Biochemist: What surface does this nanobody cover on its target, a DUF732 domain-containing protein?

Target sequence: MRRALSAALITLALAGCSAPSQSEPQPTTTESKPAVPKVTEEQSADLLKRISPVAPKFTQEEIATNSRYVCAAILQGGSDKALVATVVKHFNRADDPIADTEAAGVVEAIRANGFCQENGAS

Starting nanobody: QVQLVESGGGLVQAEGSLRLSCLVSGDIASKSRLGWYRQAPGKQREFVARISSDGSTYYADSVRGRFTISKDNSKKTLYLQMGSLQPEDTAVYYCRLVGRDDYWGQGTQVTVSS

Folding the sequences together gives this model.
């Protein structure tokens, strides 16, 4: 005569024992931060070279940070006047004021650097 | 190292004119932020005017239309022509080359009497 009670313990297979080697580039469209691109070290050095002649008191880190504010305005479709005003807001110093024509040049330097592009193709 | 030496300051009557000079110890043709600053008694040093390497000029609102900045690259000299002077223009005037490090002259006194 028979019996049958076998509790099949389904052991939780810990999937993920295949450890991936290292981080892969993450999709930029899933980043939790705003759509303003980060500035790489190479890009920040290029921004310093392009912008320092009209804003010599700003460090490479400050230029990169301030360029991201200007990039936000670029990606929002700001007019030339609005972009110049944004540059003046972030790059002006009372002891070394920036002129509007110099600020327009900063906008063009940011465009030419190339960091400021929309995330995601198309 | 860049050295800057101002001259041409003095006492002048209101509505008068004065020309300041700044002799620079090196090439000025390539300097993009060479200019004039001033400090009145009890006040912070403030921007007056600058001239860039391409000859473009920039002025503080308080002096626009009254002061003219210029340079002579062959003489390595920066100038400030000051017209329609008022007592409020009384200050020590400094030549400055703005860069990562600043170079300042020792200043020249301008006194405008009423």
């Amino acid at each position: 005569m028979r019996r049958a009670l076998s509790a099949a313990l389904i052991t939780l297979a810990l999937a993920g024992c295949s450890a991936p080697s290292q981080s892969e580039p993450q999709p930029t469209t899933t980043e939790s931060k705003p759509a303003v691109p980060k500035v790489t070290e190479e890009q920040s050095a290029d921004l310093l070279k392009r912008i320092s002649p009209v804003a010599p008191k700003f460090t490479q880190e400050e230029i990169a940070t301030n360029s991201r504010y200007v990039c936000a305005a670029i990606l929002q479709g700001g007019s030339d006047k609005a972009l110049v005003a944004t540059v003046v807001k972030h790059f002006n110093r009372a002891d070394d004021p920036i002129a509007d024509t110099e600020a327009a040049g900063v906008v063009e330097a940011i465009r030419a650097n190339g960091f400021c592009q929309e995330n995601g193709a198309s | 190292q860049v050295q800057l030496v101002e001259s041409g300051g003095g006492l002048v009557q209101a509505e008068g004119s004065l020309r300041l000079s700044c002799l620079v110890s090196g090439d000025i043709a390539s300097k993009s932020r060479l200019g004039w600053y001033r400090q009145a008694p009890g006040k912070q040093r403030e921007f007056v005017a600058r001239i860039s390497s391409d000859g473009s000029t920039y002025y503080a609102d308080s002096v626009r239309g009254r002061f003219t900045i210029s340079k002579d690259n062959s003489k390595k000299t920066l100038y400030l022509q000051m017209g329609s002077l008022q007592p409020e223009d009384t200050a020590v005037y400094y030549c400055r080359l703005v860069g990562r490090d600043d170079y300042w002259g020792q200043g020249t006194q301008v006194t405008v009497s009423s």

Structural biologist: It covers two mostly loop stretches of the target. One, from P53 to T59, presents the basic K57. The other, from A94 to E102, carries the acidic D95, D96 and E102 alongside the nonpolar P97 and A99. Numbering runs sequentially along each chain, without an antibody scheme. All structures and outcomes here are computed, and no experiment supports them.

Biochemist: What does the nanobody substitution D102Q do?

Structural biologist: D102, in CDR3, forms a salt bridge with the target's K57. Glutamine there is predicted to be strongly deleterious. The mutant has no reliable docked pose, so its contacts are unknown. An amide can hydrogen-bond but carries no charge, which suggests that the lost ion pair matters.

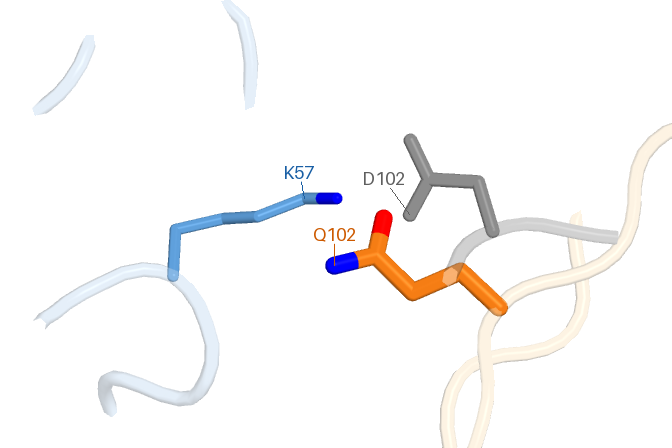
D102Q laid onto the baseline pose beside target K57, with the old side chain gray, the new one orange and target residues blue. Only one of the repeated predictions is pictured each time, with dashes for its possible hydrogen bonds; the text follows the consensus of the predictions, so the two can differ.

Biochemist: And R100E, in the same loop?

Structural biologist: R100 hydrogen-bonds to the backbone of target K57. The charge reversal is predicted to be highly deleterious, and the nanobody cannot be placed with confidence. Arginine can donate a hydrogen bond to a backbone carbonyl and glutamate cannot, which may be the cause.

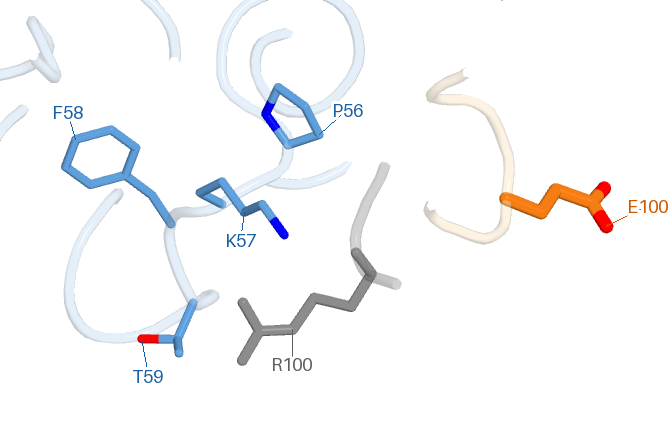
R100E overlaid on the baseline pose, with target P56, K57, F58 and T59.

Biochemist: What about R33N+R50Y?

Structural biologist: R33, in CDR1, pairs with the target's D96 and E102, hydrogen-bonds to its backbone at V54 and P97, and rests against its V54 and P56. R50, in CDR2, also reaches target E102 and the P97 backbone. The pair is predicted to be deleterious, with no dependable pose. Removing two positive charges from an acidic patch is the likely cost.

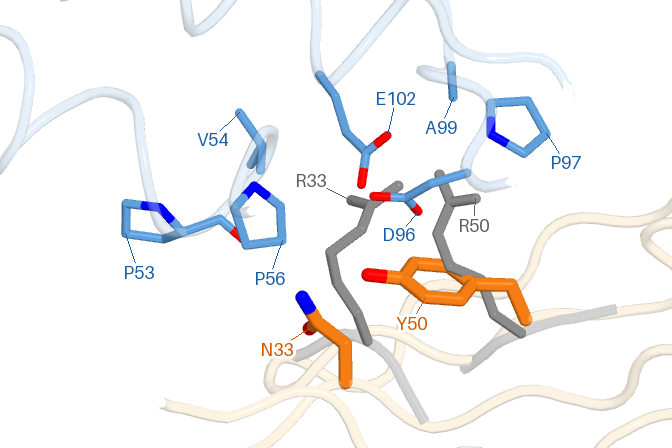
R33N+R50Y on the baseline pose, near target V54, D96, P97 and E102.

Biochemist: How does R33V+R100W fare?

Structural biologist: R33 links both stretches of the target, while R100 holds the backbone of its K57. This mutant is predicted to be severely deleterious, and its placement is uncertain. Valine and tryptophan probably cannot reproduce those polar contacts, though I can't divide the loss between them.

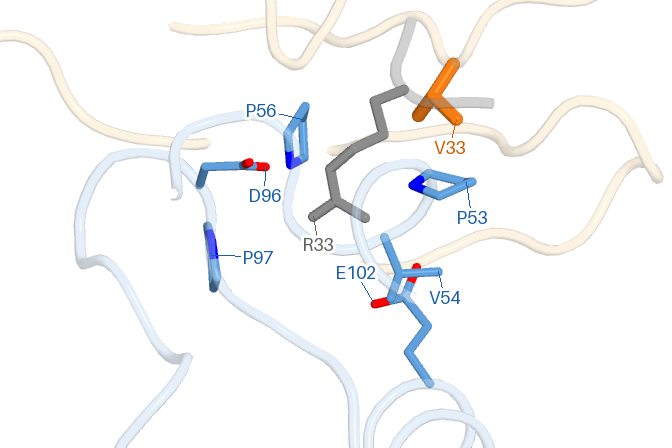
R33V superposed on the baseline pose, near target V54, P56, D96 and E102.

Biochemist: What does R50Y do alone?

Structural biologist: It replaces the arginine that engages target E102 and the P97 backbone. The effect is predicted to be strongly deleterious, with no trustworthy pose, probably because a neutral ring cannot supply the salt bridge. The contacts don't explain why the loss is milder when R33N accompanies it.

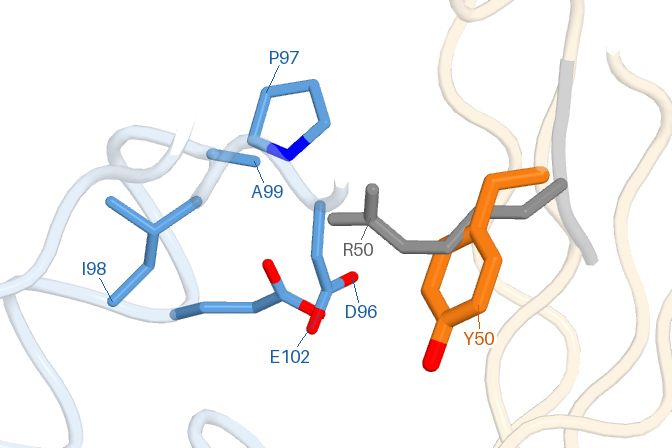
R50Y on the baseline pose, beside target D96, P97 and E102.

Biochemist: And S32R+D102T?

Structural biologist: S32, in CDR1, only grazes target P53, whereas D102 pairs with target K57. Together the substitutions are predicted to be very deleterious, leaving the docking unresolved. Threonine removes the charge just as glutamine does, which could suffice, but the added bulk of arginine may contribute.

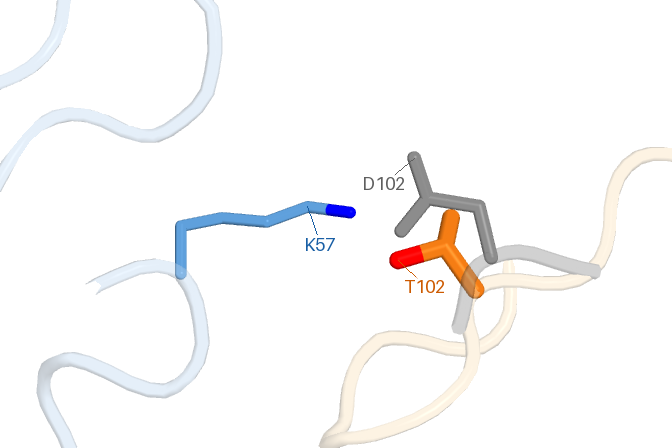
D102T overlaid on the baseline pose next to target K57.

Biochemist: What happens with R33G+D102E?

Structural biologist: R33 forms salt bridges with the target's D96 and E102, and the nanobody's D102 with target K57. The combination is predicted to be strongly deleterious, and no convincing pose emerges. Glutamate keeps the charge while glycine deletes a whole side chain, so I suspect R33G, but this mutant cannot separate them.

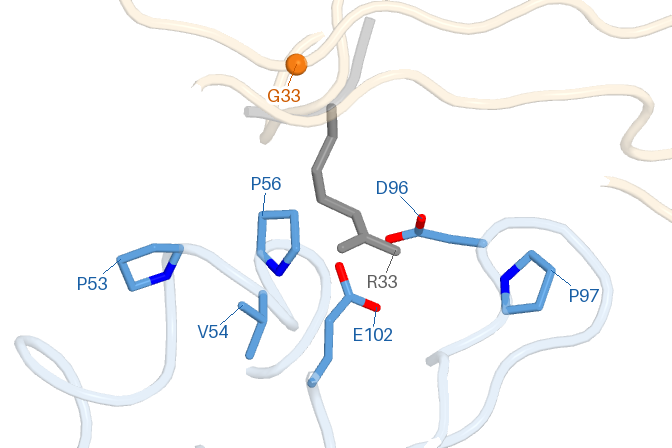
R33G laid onto the baseline pose, near target V54, P56, D96 and E102.

Biochemist: How about Y58N+R96N?

Structural biologist: Y58, in CDR2, lies against target A99 and E102. R96, in CDR3, hydrogen-bonds to the target's D95 backbone and sits near its similarly charged K57. Changing both is predicted to be highly deleterious, with no reliable placement. Any relief of repulsion seems outweighed by lost packing, lost hydrogen bonding or both.

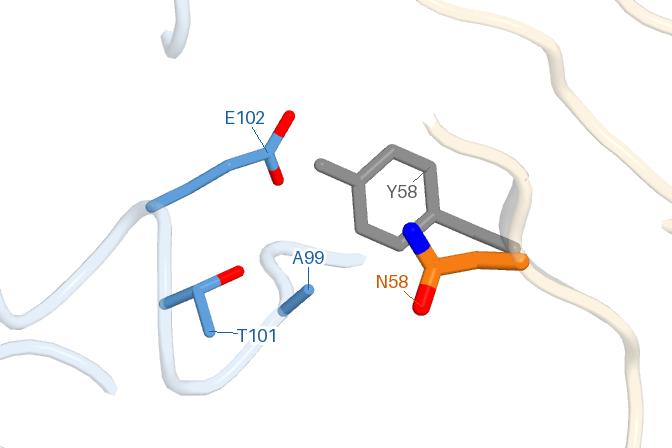
Y58N on the baseline pose, with target A99, T101 and E102.

Biochemist: What is the prediction for R50D?

Structural biologist: R50 offers a positive charge to target E102 and a hydrogen bond to the P97 backbone. Aspartate is predicted to be severely deleterious. The pose is too uncertain to read, but a short acid would probably miss that backbone and repel the target's nearby carboxylates.

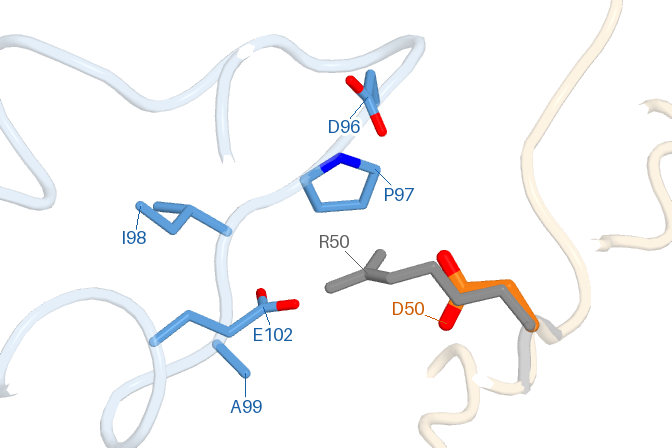
R50D superposed on the baseline pose, beside target D96, P97 and E102.

Biochemist: And S56V?

Structural biologist: S56, in CDR2, makes no consistent contact with the target. Valine is predicted to be beneficial, and this mutant becomes the baseline. V56 leans against target E102, and the nanobody's R50 gains a salt bridge with target D96. The branched side chain may cover the glutamate's aliphatic stem and help settle CDR2 against the acidic patch.

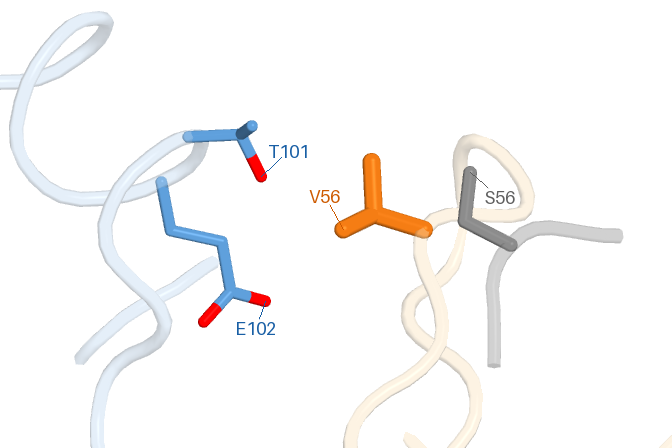
S56V beside target T101 and E102.

Biochemist: With S56V in place, what does V98I+R100G do?

Structural biologist: In CDR3, V98 sits against target D96, and R100 hydrogen-bonds with target K57, partly through its own backbone. The mutant is predicted to be strongly deleterious and lacks a credible pose. Glycine might loosen the loop, or isoleucine's extra carbon might crowd the interface.

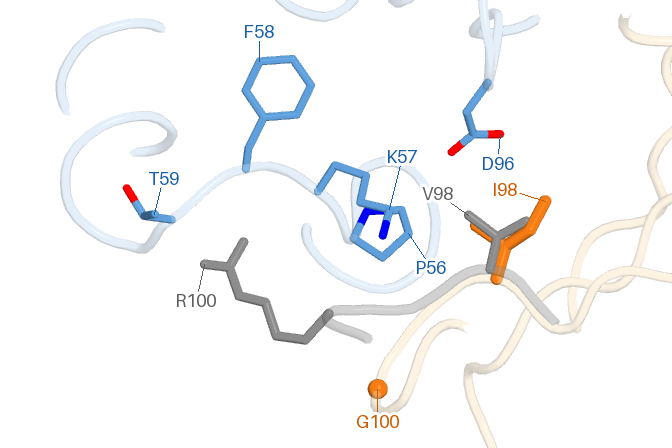
V98I+R100G on the baseline pose, near target P56, K57, F58 and D96.

Biochemist: What about R96E+G99I?

Structural biologist: In this baseline, R96 has both a salt bridge and a hydrogen bond with target D95, and the backbone of CDR3's G99 bonds to target K57. These substitutions are predicted to be very deleterious, with the docking in doubt. Glutamate could repel target D95, and isoleucine could strain a turn suited to glycine.

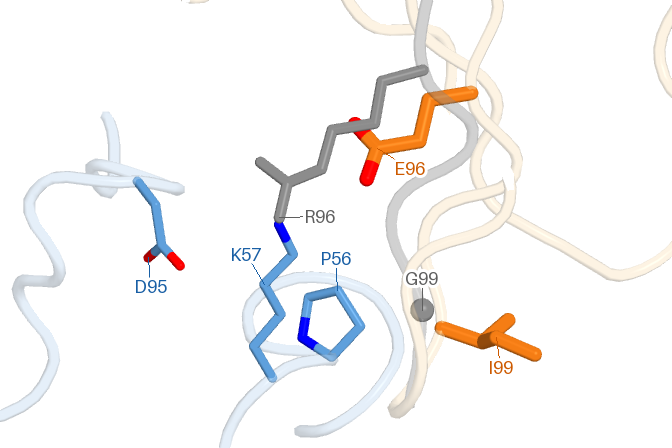
R96E+G99I with target P56, K57 and D95.

Biochemist: How does R100P fare?

Structural biologist: R100 uses both backbone and side chain to hold target K57. Proline is predicted to be strongly deleterious. It merely brushes the target's P56 and K57. The nanobody's V98 gains contact with that lysine, but its R96 loses the salt bridge to target D95. Proline has neither a backbone NH nor a side-chain donor, so lost hydrogen bonding is the probable reason.

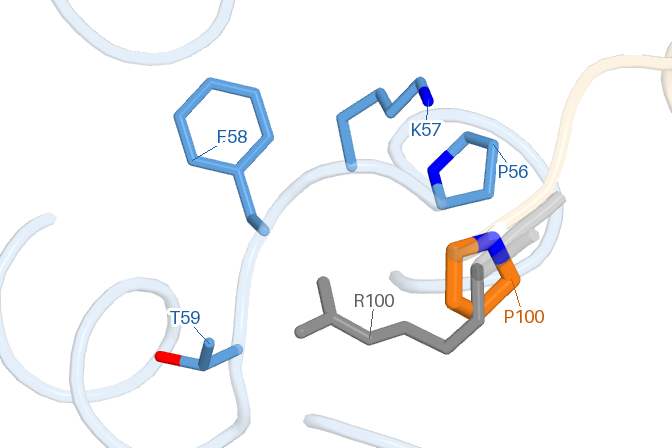
R100P beside target P56, K57, F58 and T59.

Biochemist: And R33E?

Structural biologist: R33 now lies against the target's V54, P56 and D96, bonds to its V54 backbone, and pairs with its D96 and E102. Reversing the charge is predicted to be highly deleterious, and no dependable pose results. An acid between two target acids would presumably turn attraction into repulsion.

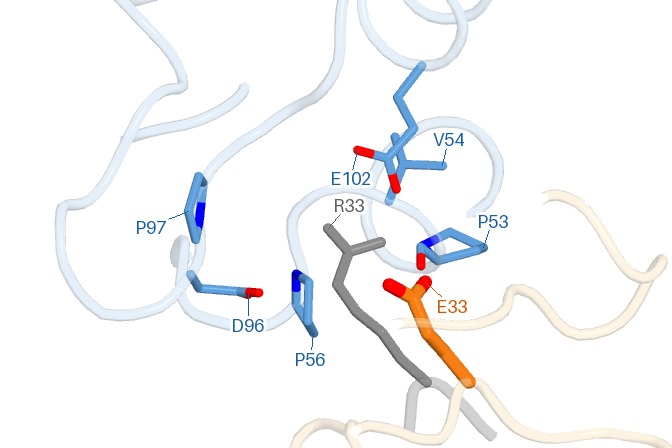
R33E among target V54, P56, D96 and E102.

Biochemist: What happens with Y58V+D101E?

Structural biologist: Y58 now rests on target P97 and A99, while D101, in CDR3, just skims target K57. The pair is predicted to be beneficial, and both join S56V in the baseline. V58 keeps the same partners, E101 remains marginal, and the framework's F47 gains contact with target D95. A compact valine may let the surfaces settle closer, but neither substitution appears alone, so the credit stays unassigned.

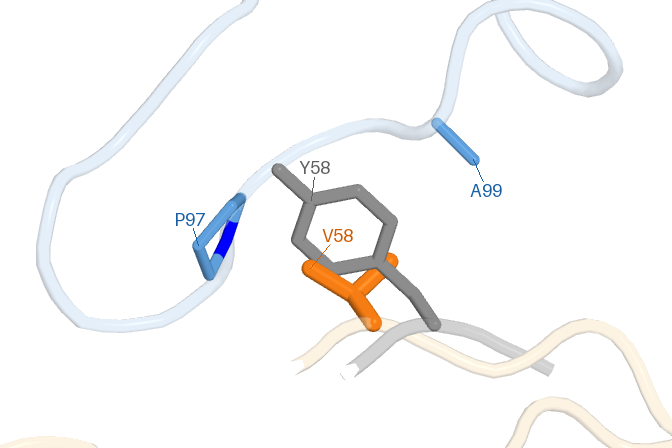
Y58V beside target P97 and A99.

Biochemist: On that baseline, what does R33G+G99I do?

Structural biologist: R33 still bridges target D96 and E102, and the nanobody's G99 bonds through its backbone to target K57. This mutant is predicted to be severely deleterious and cannot be docked reliably. Missing salt bridges, a distorted CDR3 or both could account for it.

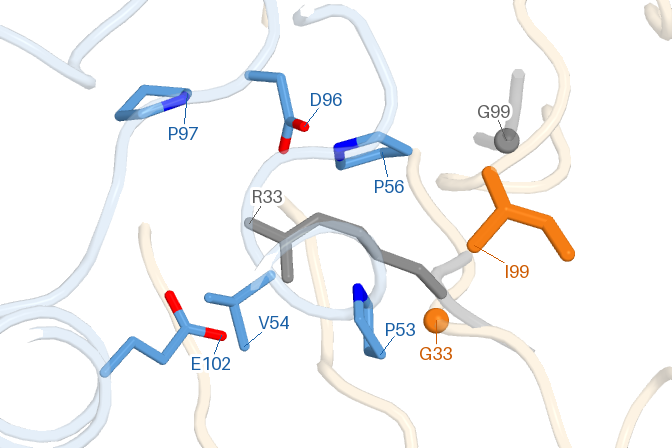
R33G+G99I overlaid on the baseline pose, with target V54, P56, D96 and E102.

Biochemist: And R33G by itself?

Structural biologist: Besides its salt bridges, R33 supplies packing against target V54 and P56. Glycine is predicted to be strongly deleterious even alone, again without a trustworthy pose. Losing this side chain is therefore enough on this baseline, probably because it ties the two target stretches to CDR1. The separate effects of G99I and D102E remain unknown.

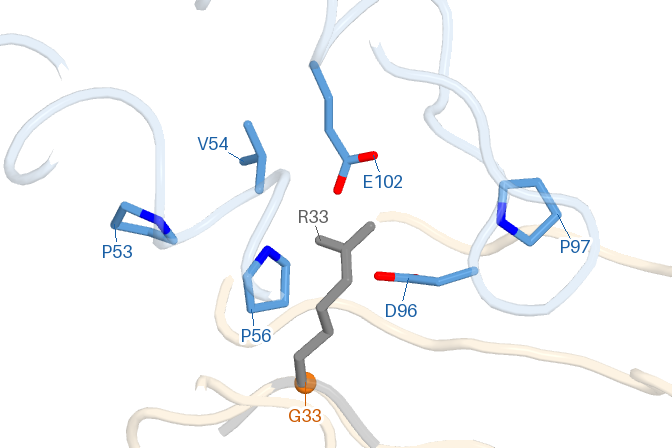
R33G on the baseline pose, near target V54, P56, D96 and E102.

Biochemist: What about R33Y?

Structural biologist: The arginine runs along target V54 and P56 and presents its charge to target D96 and E102. Tyrosine is predicted to be highly deleterious, leaving the placement uncertain. It offers bulk and a hydrogen-bond donor, so the position seems to need positive charge, flexible reach or both.

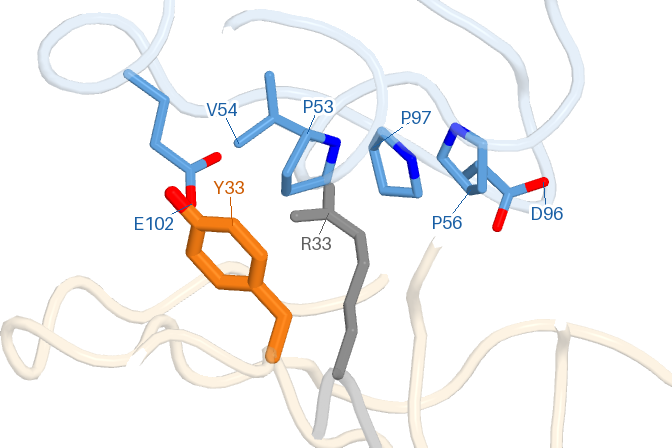
R33Y laid onto the baseline pose, near target V54, P56, D96 and E102.

Biochemist: Which design comes out best overall?

Structural biologist: S56V+Y58V+D101E, which has a confidently modelled interface and is predicted to be far better than the start.

Its sequence: QVQLVESGGGLVQAEGSLRLSCLVSGDIASKSRLGWYRQAPGKQREFVARISSDGVTVYADSVRGRFTISKDNSKKTLYLQMGSLQPEDTAVYYCRLVGREDYWGQGTQVTVSS

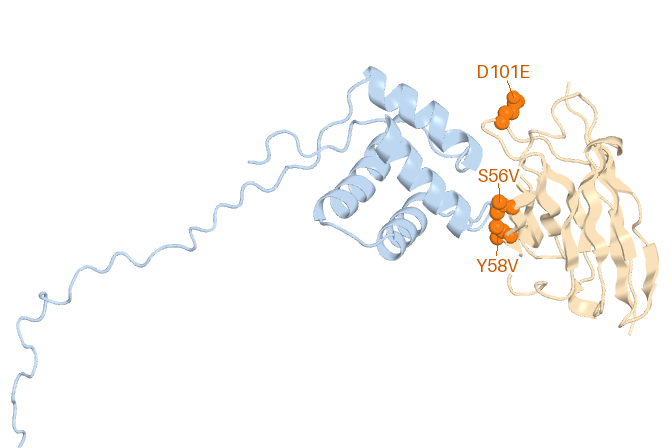
The whole final complex, with the target pale blue, the nanobody pale orange and the side chains of S56V+Y58V+D101E as orange spheres.

Biochemist: So what does this target want from a binder?

Structural biologist: The predictions favor arginines facing its acids: the nanobody's R33 and R50 for target D96 and E102, and its R96 for target D95. Around them, the nanobody's aromatic Y37 and F47 cover target D95 and P97, and its V98 meets target D96. At target K57, they favor keeping the CDR3 hydrogen bonds from G99 and R100 and the negative charge of D102. Support is most direct for nanobody positions 33, 50, 100 and 102, where single substitutions are all costly.

The predicted gains lie around that core, with valine at nanobody position 56, and valine at 58 together with glutamate at 101. The models argue against neutralizing or reversing the paired charges, trading the central arginines for aromatic or small residues, and putting proline where the CDR3 backbone hydrogen-bonds to the target.